Designing a minibinder for ribosomal protein mS41

The target is small ribosomal subunit protein mS41 from Allomyces macrogynus.

Target sequence: MIPALRLGARQFSTSVAAAAQVARPVPPPKGDVKDVKSFLYQIGRNMEPLASKIPSWDAMFTMDTHALKSLGLNPRQRKYLLLWAERYRQGRELRVIKNSGKRK

Starting binder: SNPLVEIVLAFLVLIALIANQPGLSRRTRRRARRIGRRAVRLFKRLAKRMSPEIRKEIEDIIDDIDYFIMILSL

Folding the sequences together gives this model.
């Protein structure tokens, strides 16, 4: 049994997750992206109905995958939302990313 | 402790370290993403053979791995 490895992995994972959370500033809404609903509409994949679950613009950019899971988002929704939160933070314009290839 | 949980945790640490490396080449990032996606598929298959509690623990770790795979795609 390797308790030190397990503890180190837990501490590192927690630190990395926290740093990623803290290092992610909340961008101001710009242009035709007015609020959470507009954001989710423009990224497509039927994400707009999730706007009722996300409490605020700030929350959309700061919640991690586990917080989104507790709100009821499935893995595909969480991945797509987190992807676009990061892309928008980087200044990318919102658009629908097509699903490439059918997956299992 | 469950050995599969330990393996999946070790992989999380590895992918997180790689994803947080500044200055990685695009080729290295693409390779890491590919390896990560393959590993996640394998981990999910193996997790289905585990008790419900162990499976849920592995799936939570996989959610963290998926986040760092996404970071590598940016």
């Amino acid at each position: 049994m390797i308790p030190a490895l397990r503890l180190g992995a837990r501490q590192f994972s927690t630190s990395v997750a926290a740093a990623a959370q803290v290092a992610r500033p909340v961008p101001p809404p710009k242009g035709d992206v007015k609020d959470v609903k507009s954001f989710l509409y423009q990224i497509g994949r039927n994400m707009e109905p999730l706007a009722s679950k996300i409490p605020s613009w700030d929350a959309m950019f700061t919640m991690d995958t586990h917080a989104l899971k507790s709100l009821g988002l499935n893995p595909r929704q969480r991945k797509y939302l987190l992807l676009w939160a990061e892309r928008y933070r980087q200044g990318r314009e919102l658009r629908v990313i097509k699903n490439s290839g059918k997956r299992k | 402790s469950n050995p599969l949980v330990e393996i999946v945790l070790a992989f999380l640490v590895l992918i997180a370290l790689i994803a947080n490396q500044p200055g990685l080449s695009r080729r290295t990032r693409r390779r890491a993403r590919r390896i990560g996606r393959r590993a996640v598929r394998l981990f999910k298959r193996l997790a289905k053979r585990m008790s419900p509690e162990i499976r849920k623990e592995i799936e939570d770790i996989i959610d963290d791995i998926d986040y760092f795979i996404m970071i590598l795609s940016l």

The structures here are all computed, so every effect on binding is a prediction rather than a measurement.

Do Ile7Arg and Asn20Gln cost us anything in binding to the target? Prediction: yes, some binding is lost. Both sit in the binder's first helix, where neither original residue has a steady target contact. Arg7 still has none, while Gln20 reaches the target's Ala19. The binder shifts and picks up contacts elsewhere, but these don't explain the decline. The starting design remains the template for further mutations.

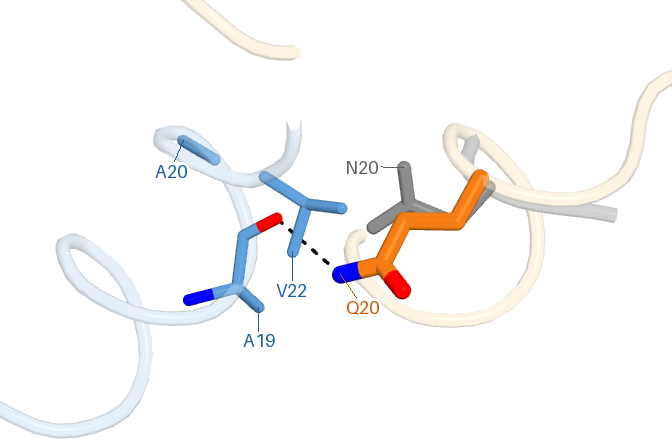
Asn20Gln near target Ala19, Ala20 and Val22, with the old binder laid onto the new pose, the old side chain gray, the new one orange and target residues blue. Throughout, dashed lines are the polar contacts of just the one model drawn; only those that persist from model to model count as bonds in the text.

Is binding diminished in the Asn20Gln, Ile71Leu variant? Prediction: no, it is enhanced. Gln20 hydrogen-bonds to the backbone of target Ala19. In the third helix, Leu71 rests against target Glu86, where isoleucine had no lasting contact. The binder also shifts, bringing its Tyr67 against target Leu82. Added packing may explain the gain, though neither mutation can claim it alone. This variant becomes the template.

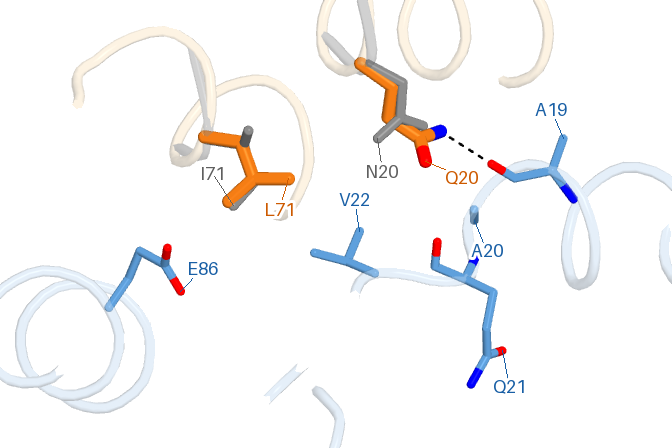
Asn20Gln and Ile71Leu with target Ala19, Val22 and Glu86, the old binder overlaid on the new pose.

Does the Asp63Glu, Leu71Phe variant bind less well than the template? Prediction: yes, far less well. In the template's third helix, Asp63 forms salt bridges with target Lys69 and Arg78, and Leu71 lies against target Glu86. The variant has no reliable modeled placement. Both replacements are larger, so they may disturb a close fit even though their chemistry is similar.

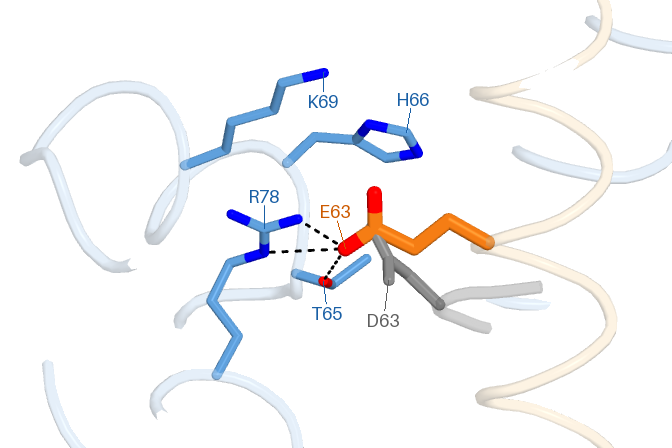
Asp63Glu beside target Thr65, His66, Lys69 and Arg78.

Would the Leu12Ile, Asp63Met variant bind more weakly than the template, or more strongly? Prediction: more weakly, most likely. In the first helix, Ile12 gives up leucine's contact with target Val16. Met63 lies against target Thr65, His66 and Lys69, but a neutral side chain cannot keep aspartate's salt bridges. The binder's Asp66 also loses its bridge to target Lys79. Greasy contact seems a poor substitute for charge pairing here.

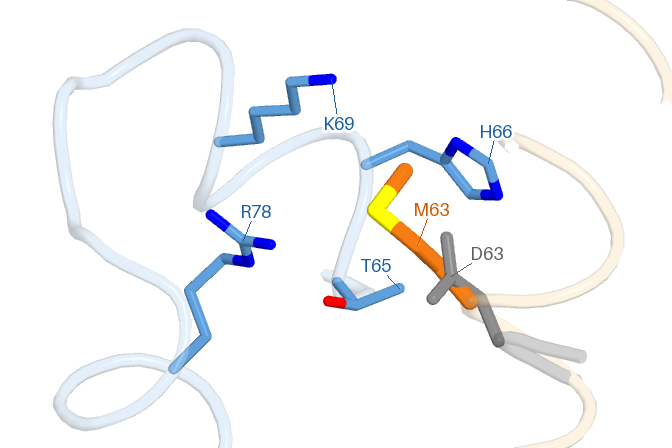
Asp63Met among target Thr65, His66, Lys69 and Arg78.

Assuming the Glu53Asp, Leu74Met variant were built, would it beat the template at binding? Prediction: probably not; they would be about even. Position 53, in the third helix, has no steady target contact either way. At the binder's tip, Met74 keeps leucine's contact with target Glu86 and also touches Leu83 and Arg87. Another flexible hydrophobic residue appears acceptable there, but the template stays as it is.

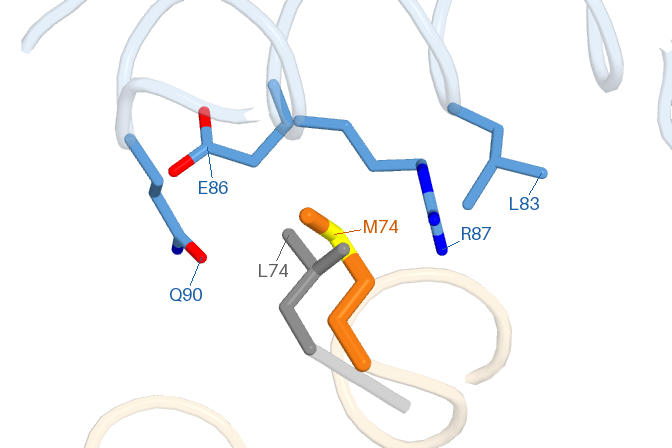
Leu74Met with target Leu83, Glu86, Arg87 and Gln90.

Do Glu6Asn and Tyr67Pro reduce binding? Prediction: yes, sharply. Glu6, in the first helix, only grazes target Leu5. Tyr67 does much more, nestling against target Val22, Arg24 and Leu82 and hydrogen-bonding to Arg24. The variant finds no convincing docked position. Proline is the likelier cause, since it removes the aromatic ring and interrupts the backbone hydrogen bonding of the third helix.

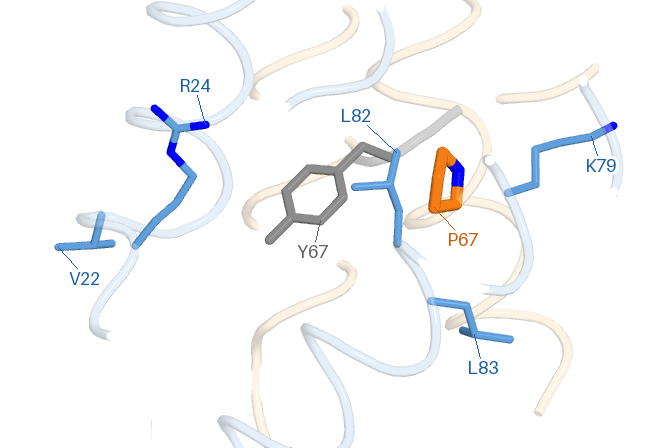
Tyr67Pro facing target Val22, Arg24 and Leu82.

Is there a binding cost to Ser73Trp and Leu74Glu? Prediction: yes, a heavy one. Ser73, at the end of the third helix, just brushes target Leu83, while Leu74 leans on target Glu86. How the variant would dock is uncertain. Tryptophan may be too bulky, and glutamate may be repelled by the acidic residue that leucine rested on.

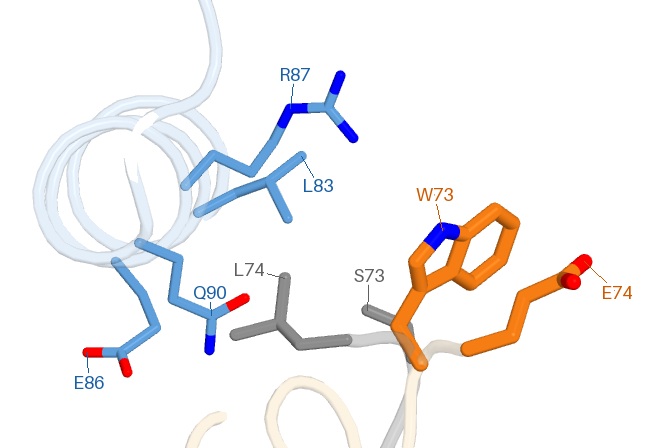
Ser73Trp and Leu74Glu near target Leu83, Glu86 and Arg87, with the variant laid onto the earlier pose.

Is binding diminished with Ser73Tyr and Leu74His? Prediction: yes, greatly. Again, no dependable arrangement emerges to replace the contacts with target Leu83 and Glu86. Histidine is not acidic, so repulsion cannot account for both variants. What they share is a large ring at 73 and a polar residue at 74, and either could be the problem.

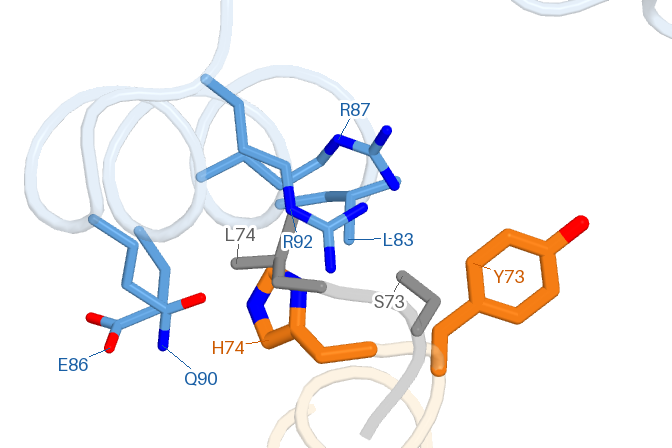
Ser73Tyr and Leu74His near target Leu83, Glu86, Arg87 and Gln90.

Does the Leu9Pro, Asp66Ala variant bind less well than the template? Prediction: no, about as well. In the first helix, Leu9 sat against target Phe12, whereas Pro9 only skims Val16. In the third, Ala66 drops aspartate's packing and salt bridge with target Lys79. The binder shifts, bringing Gln20 onto target Val22 and Ile54 onto target Leu5, which may compensate. The Lys79 bridge appears dispensable in this setting, but the mutations are not kept.

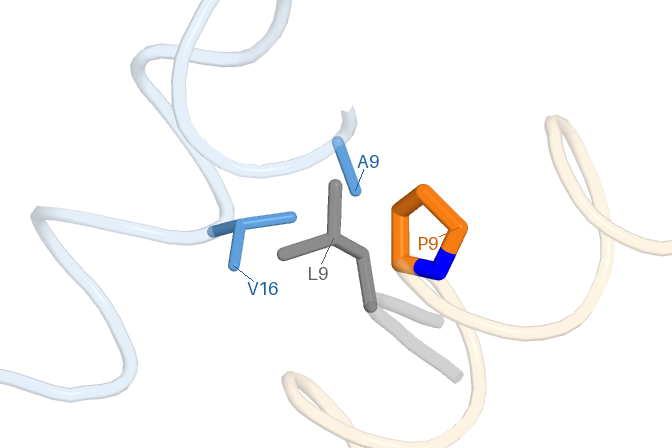
Leu9Pro near target Ala9 and Val16, with the old binder superimposed on the new pose.

Would Asp60Glu with Asp64Glu make binding weaker or stronger? Prediction: weaker, most likely. Both lengthen acidic side chains on the third helix. Glu60 touches target His66 but loses aspartate's salt bridge to Lys69. Glu64 keeps the hydrogen bond and packing with His66, yet comes close to the target's own Asp64, a like charge. The shorter aspartates seem to place their charges better.

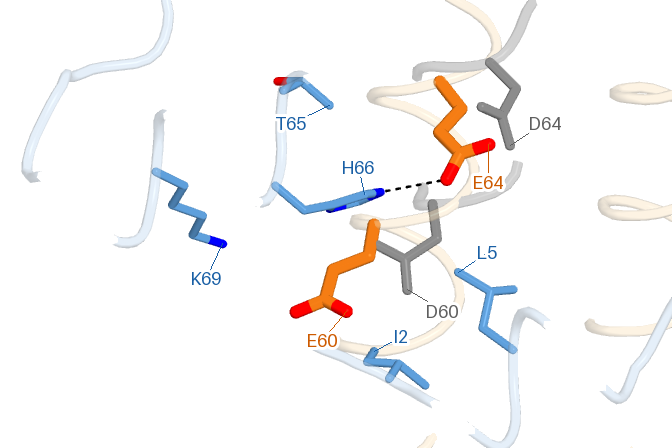
Asp60Glu and Asp64Glu with target Thr65, His66 and Lys69.

If the Ile7Arg, Leu17Ala variant were built, would it outdo the template at binding? Prediction: most likely, yes. Neither first-helix position has a steady target contact before or after, so contacts don't explain the gain. Ile7Arg also appeared in a variant that fared worse, which suggests that its company matters. Both mutations join the template.

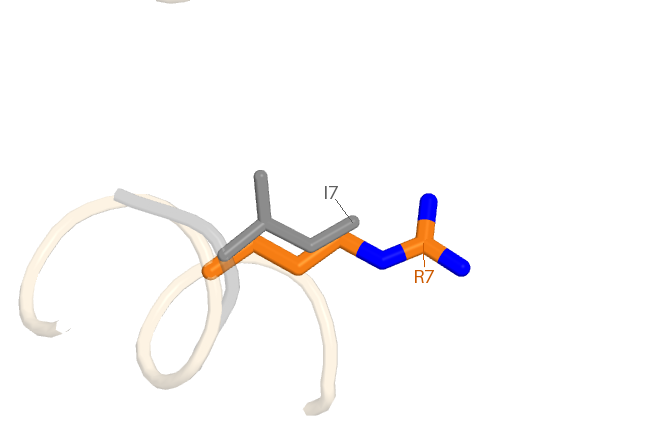
Ile7Arg, with no target residue close enough to draw.

Do Asp64Arg and Met70Leu reduce binding? Prediction: yes, by a wide margin. On the template's third helix, Asp64 hydrogen-bonds to target His66, and Met70 lies across target Leu82 and Leu83. The variant cannot be placed with any confidence. Arginine puts a long, positive side chain where a short acid fitted, while branched leucine may follow the hydrophobic surface less well than methionine.

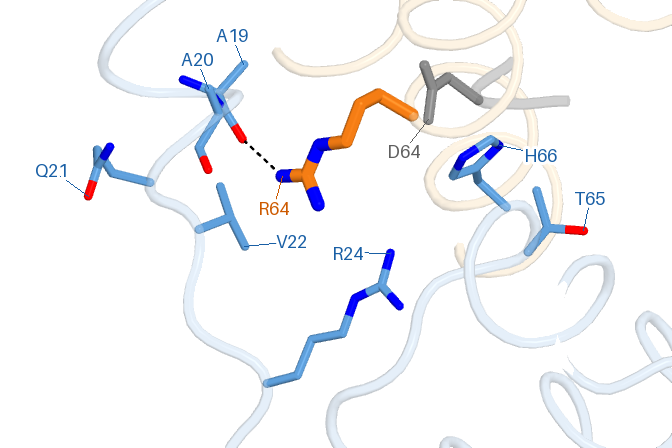
Asp64Arg with target Val22, Arg24, Thr65 and His66.

Do Ala17Asn and Leu71Arg cost us any binding? Prediction: yes, a great deal. Position 17 still has no steady contact, while Arg71 turns leucine's packing on target Glu86 into a salt bridge. But the binder shifts: Gln20 loses its hydrogen bond to target Ala19, Tyr67 leaves target Arg24, and Leu74 leaves target Arg87. The new bridge and fresh contacts near the target's N-terminus apparently fail to make up for the disturbed fit.

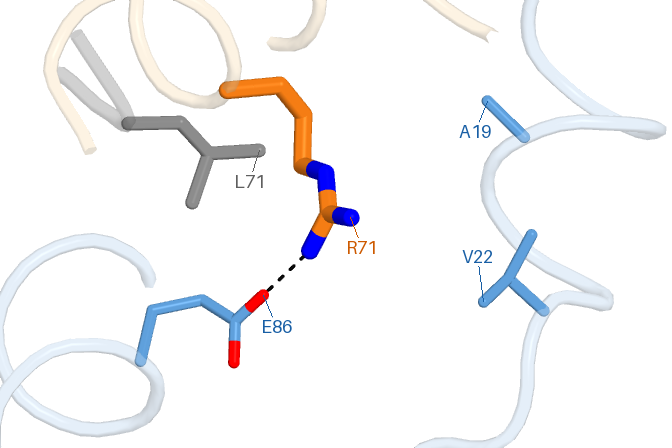
Leu71Arg beside target Ala19, Val22 and Glu86.

Is binding diminished in the Lys56Glu, Glu57Gln variant? Prediction: no, it improves. These third-helix positions have no steady hold on the target in either form, and Gln20's hydrogen bond to target Ala19 actually disappears. The binder becomes slightly more negative, which might suit this basic target, but direct contacts offer no explanation. Both mutations carry forward.

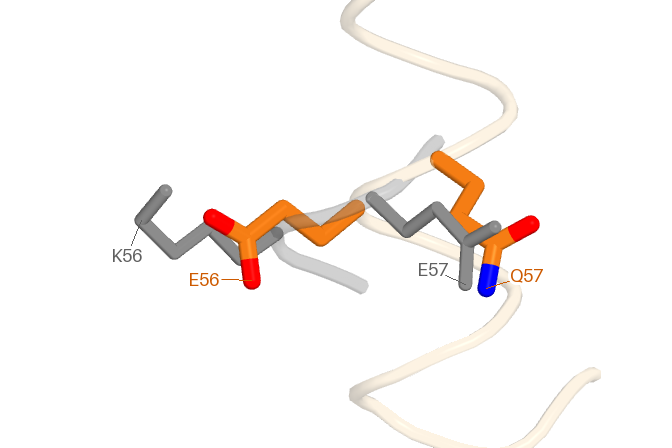
Lys56Glu and Glu57Gln, with no target residue near enough to show.

Does the Asp63Glu, Met70Ile variant bind less well than the template? Prediction: yes, much less well. Glu63 keeps the salt bridge to target Arg78, touches His66 and hydrogen-bonds to Thr65. Ile70 keeps target Leu82 and Leu83 and adds Lys79. Elsewhere, though, Asp60 loses its bridge to target Lys69 and Tyr67 comes off target Leu82. The new side chains may gain their contacts at their neighbors' expense.

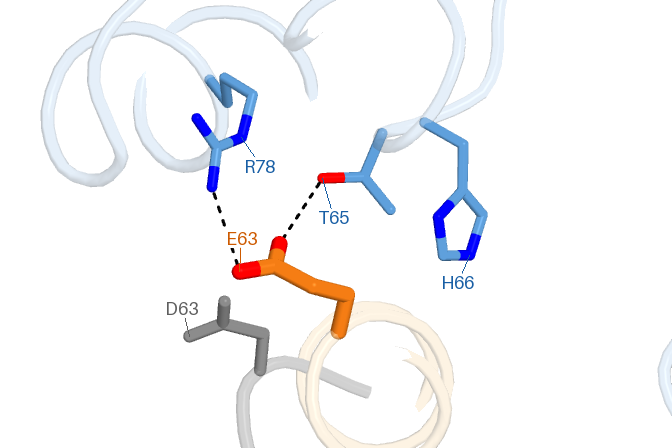
Asp63Glu with target Thr65, His66 and Arg78.

Would the Asp60Leu, Asp63His variant be a weaker or a stronger binder? Prediction: far weaker, most likely. The template pairs Asp60 with target Lys69 and Asp63 with target Arg78. With both acids gone, the model settles on no trustworthy complex. Leaving this positive patch without its partners is a plausible reason.

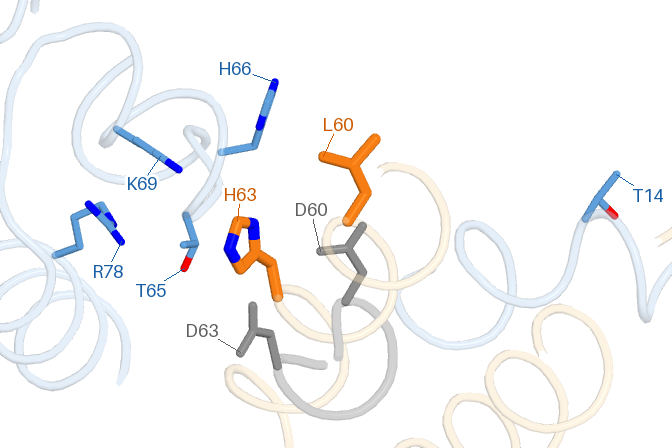
Asp60Leu and Asp63His near target His66, Lys69 and Arg78.

Assuming the Asp63Met, Asp64Glu variant were made, would it beat the template at binding? Prediction: probably not; it would fall far short. Met63 trades the salt bridge with target Arg78 for contact with Thr65. Glu64 holds on to target His66 but again approaches the target's Asp64. The binder shifts, and its Asp66 loses the bridge to target Lys79. Lost attraction and added repulsion probably compound each other.

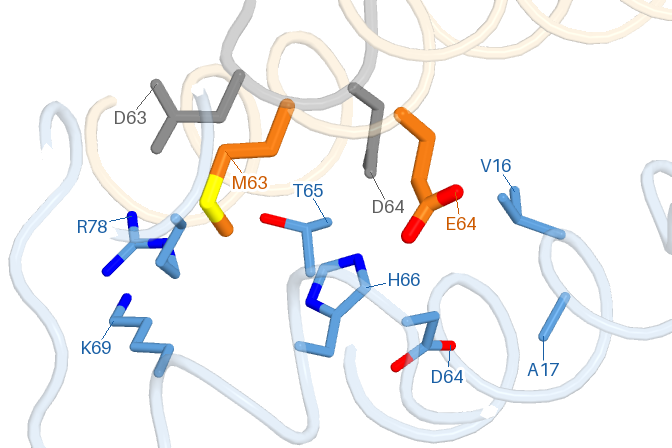
Asp63Met and Asp64Glu among target Asp64, Thr65, His66 and Arg78.

Do Val8Ala and Val13Glu reduce binding? Prediction: no, they increase it. Neither first-helix valine has a steady target contact in the current template, and nor do their replacements. The binder shifts position, but the contacts leave the gain unexplained. Both mutations are kept.

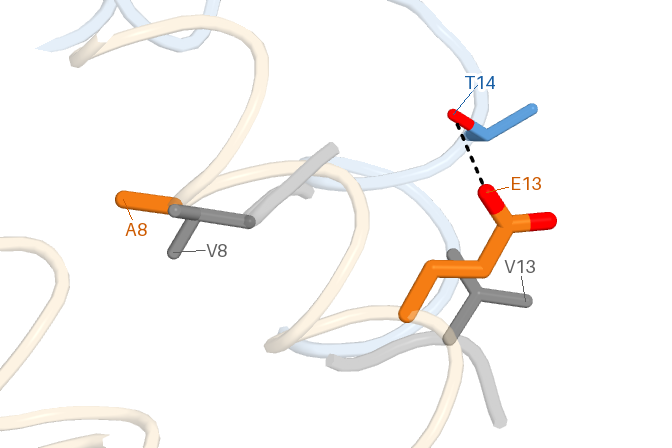
Val8Ala and Val13Glu near target Thr14.

That variant is the best overall, with a confidently modeled interface and much better predicted binding than the starting design. It carries Ile7Arg, Val8Ala, Val13Glu, Leu17Ala, Asn20Gln, Lys56Glu, Glu57Gln and Ile71Leu.

Final binder: SNPLVERALAFLELIAAIAQQPGLSRRTRRRARRIGRRAVRLFKRLAKRMSPEIREQIEDIIDDIDYFIMLLSL

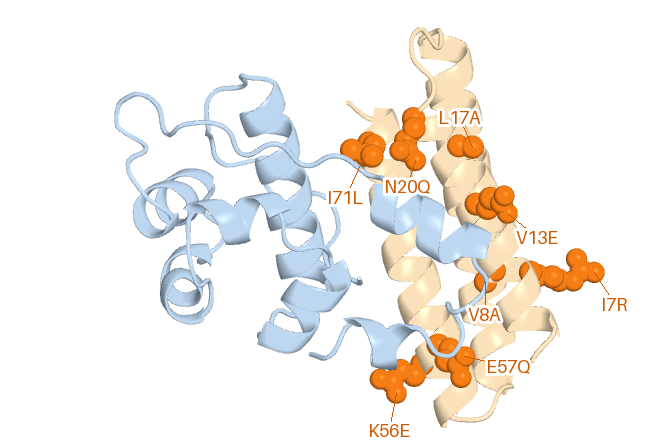
The final complex, with the target pale blue, the binder pale orange and side chains that differ from the start as orange spheres.

The predictions favor a binder whose third helix carries the interface, beginning with a row of short acids. Asp60 pairs with target Lys69, Asp63 with Arg78, and Asp64 hydrogen-bonds to His66. Every variant that altered these fared worse, even with glutamate, although each carried two mutations. Asp66, which pairs with target Lys79, looks more negotiable.

Further along, the models favor aromatic and hydrophobic packing: Tyr67 against target Val22, Arg24 and Leu82, Phe68 against Val22, and unbranched Met70 across Leu82, Leu83 and Glu86. Leucine suits position 71 beside target Glu86, and leucine or methionine suits 74 beside Glu86 and Arg87. From the first helix, Leu9 adds contact with target Arg10 and Phe12, though it appears replaceable.

The predictions argue against proline at 67, branched residues at 70, phenylalanine or arginine at 71, and a large ring at 73 paired with a polar residue at 74. They favor preserving the existing acids and packing while varying positions with no steady target contact, which is where every retained mutation began.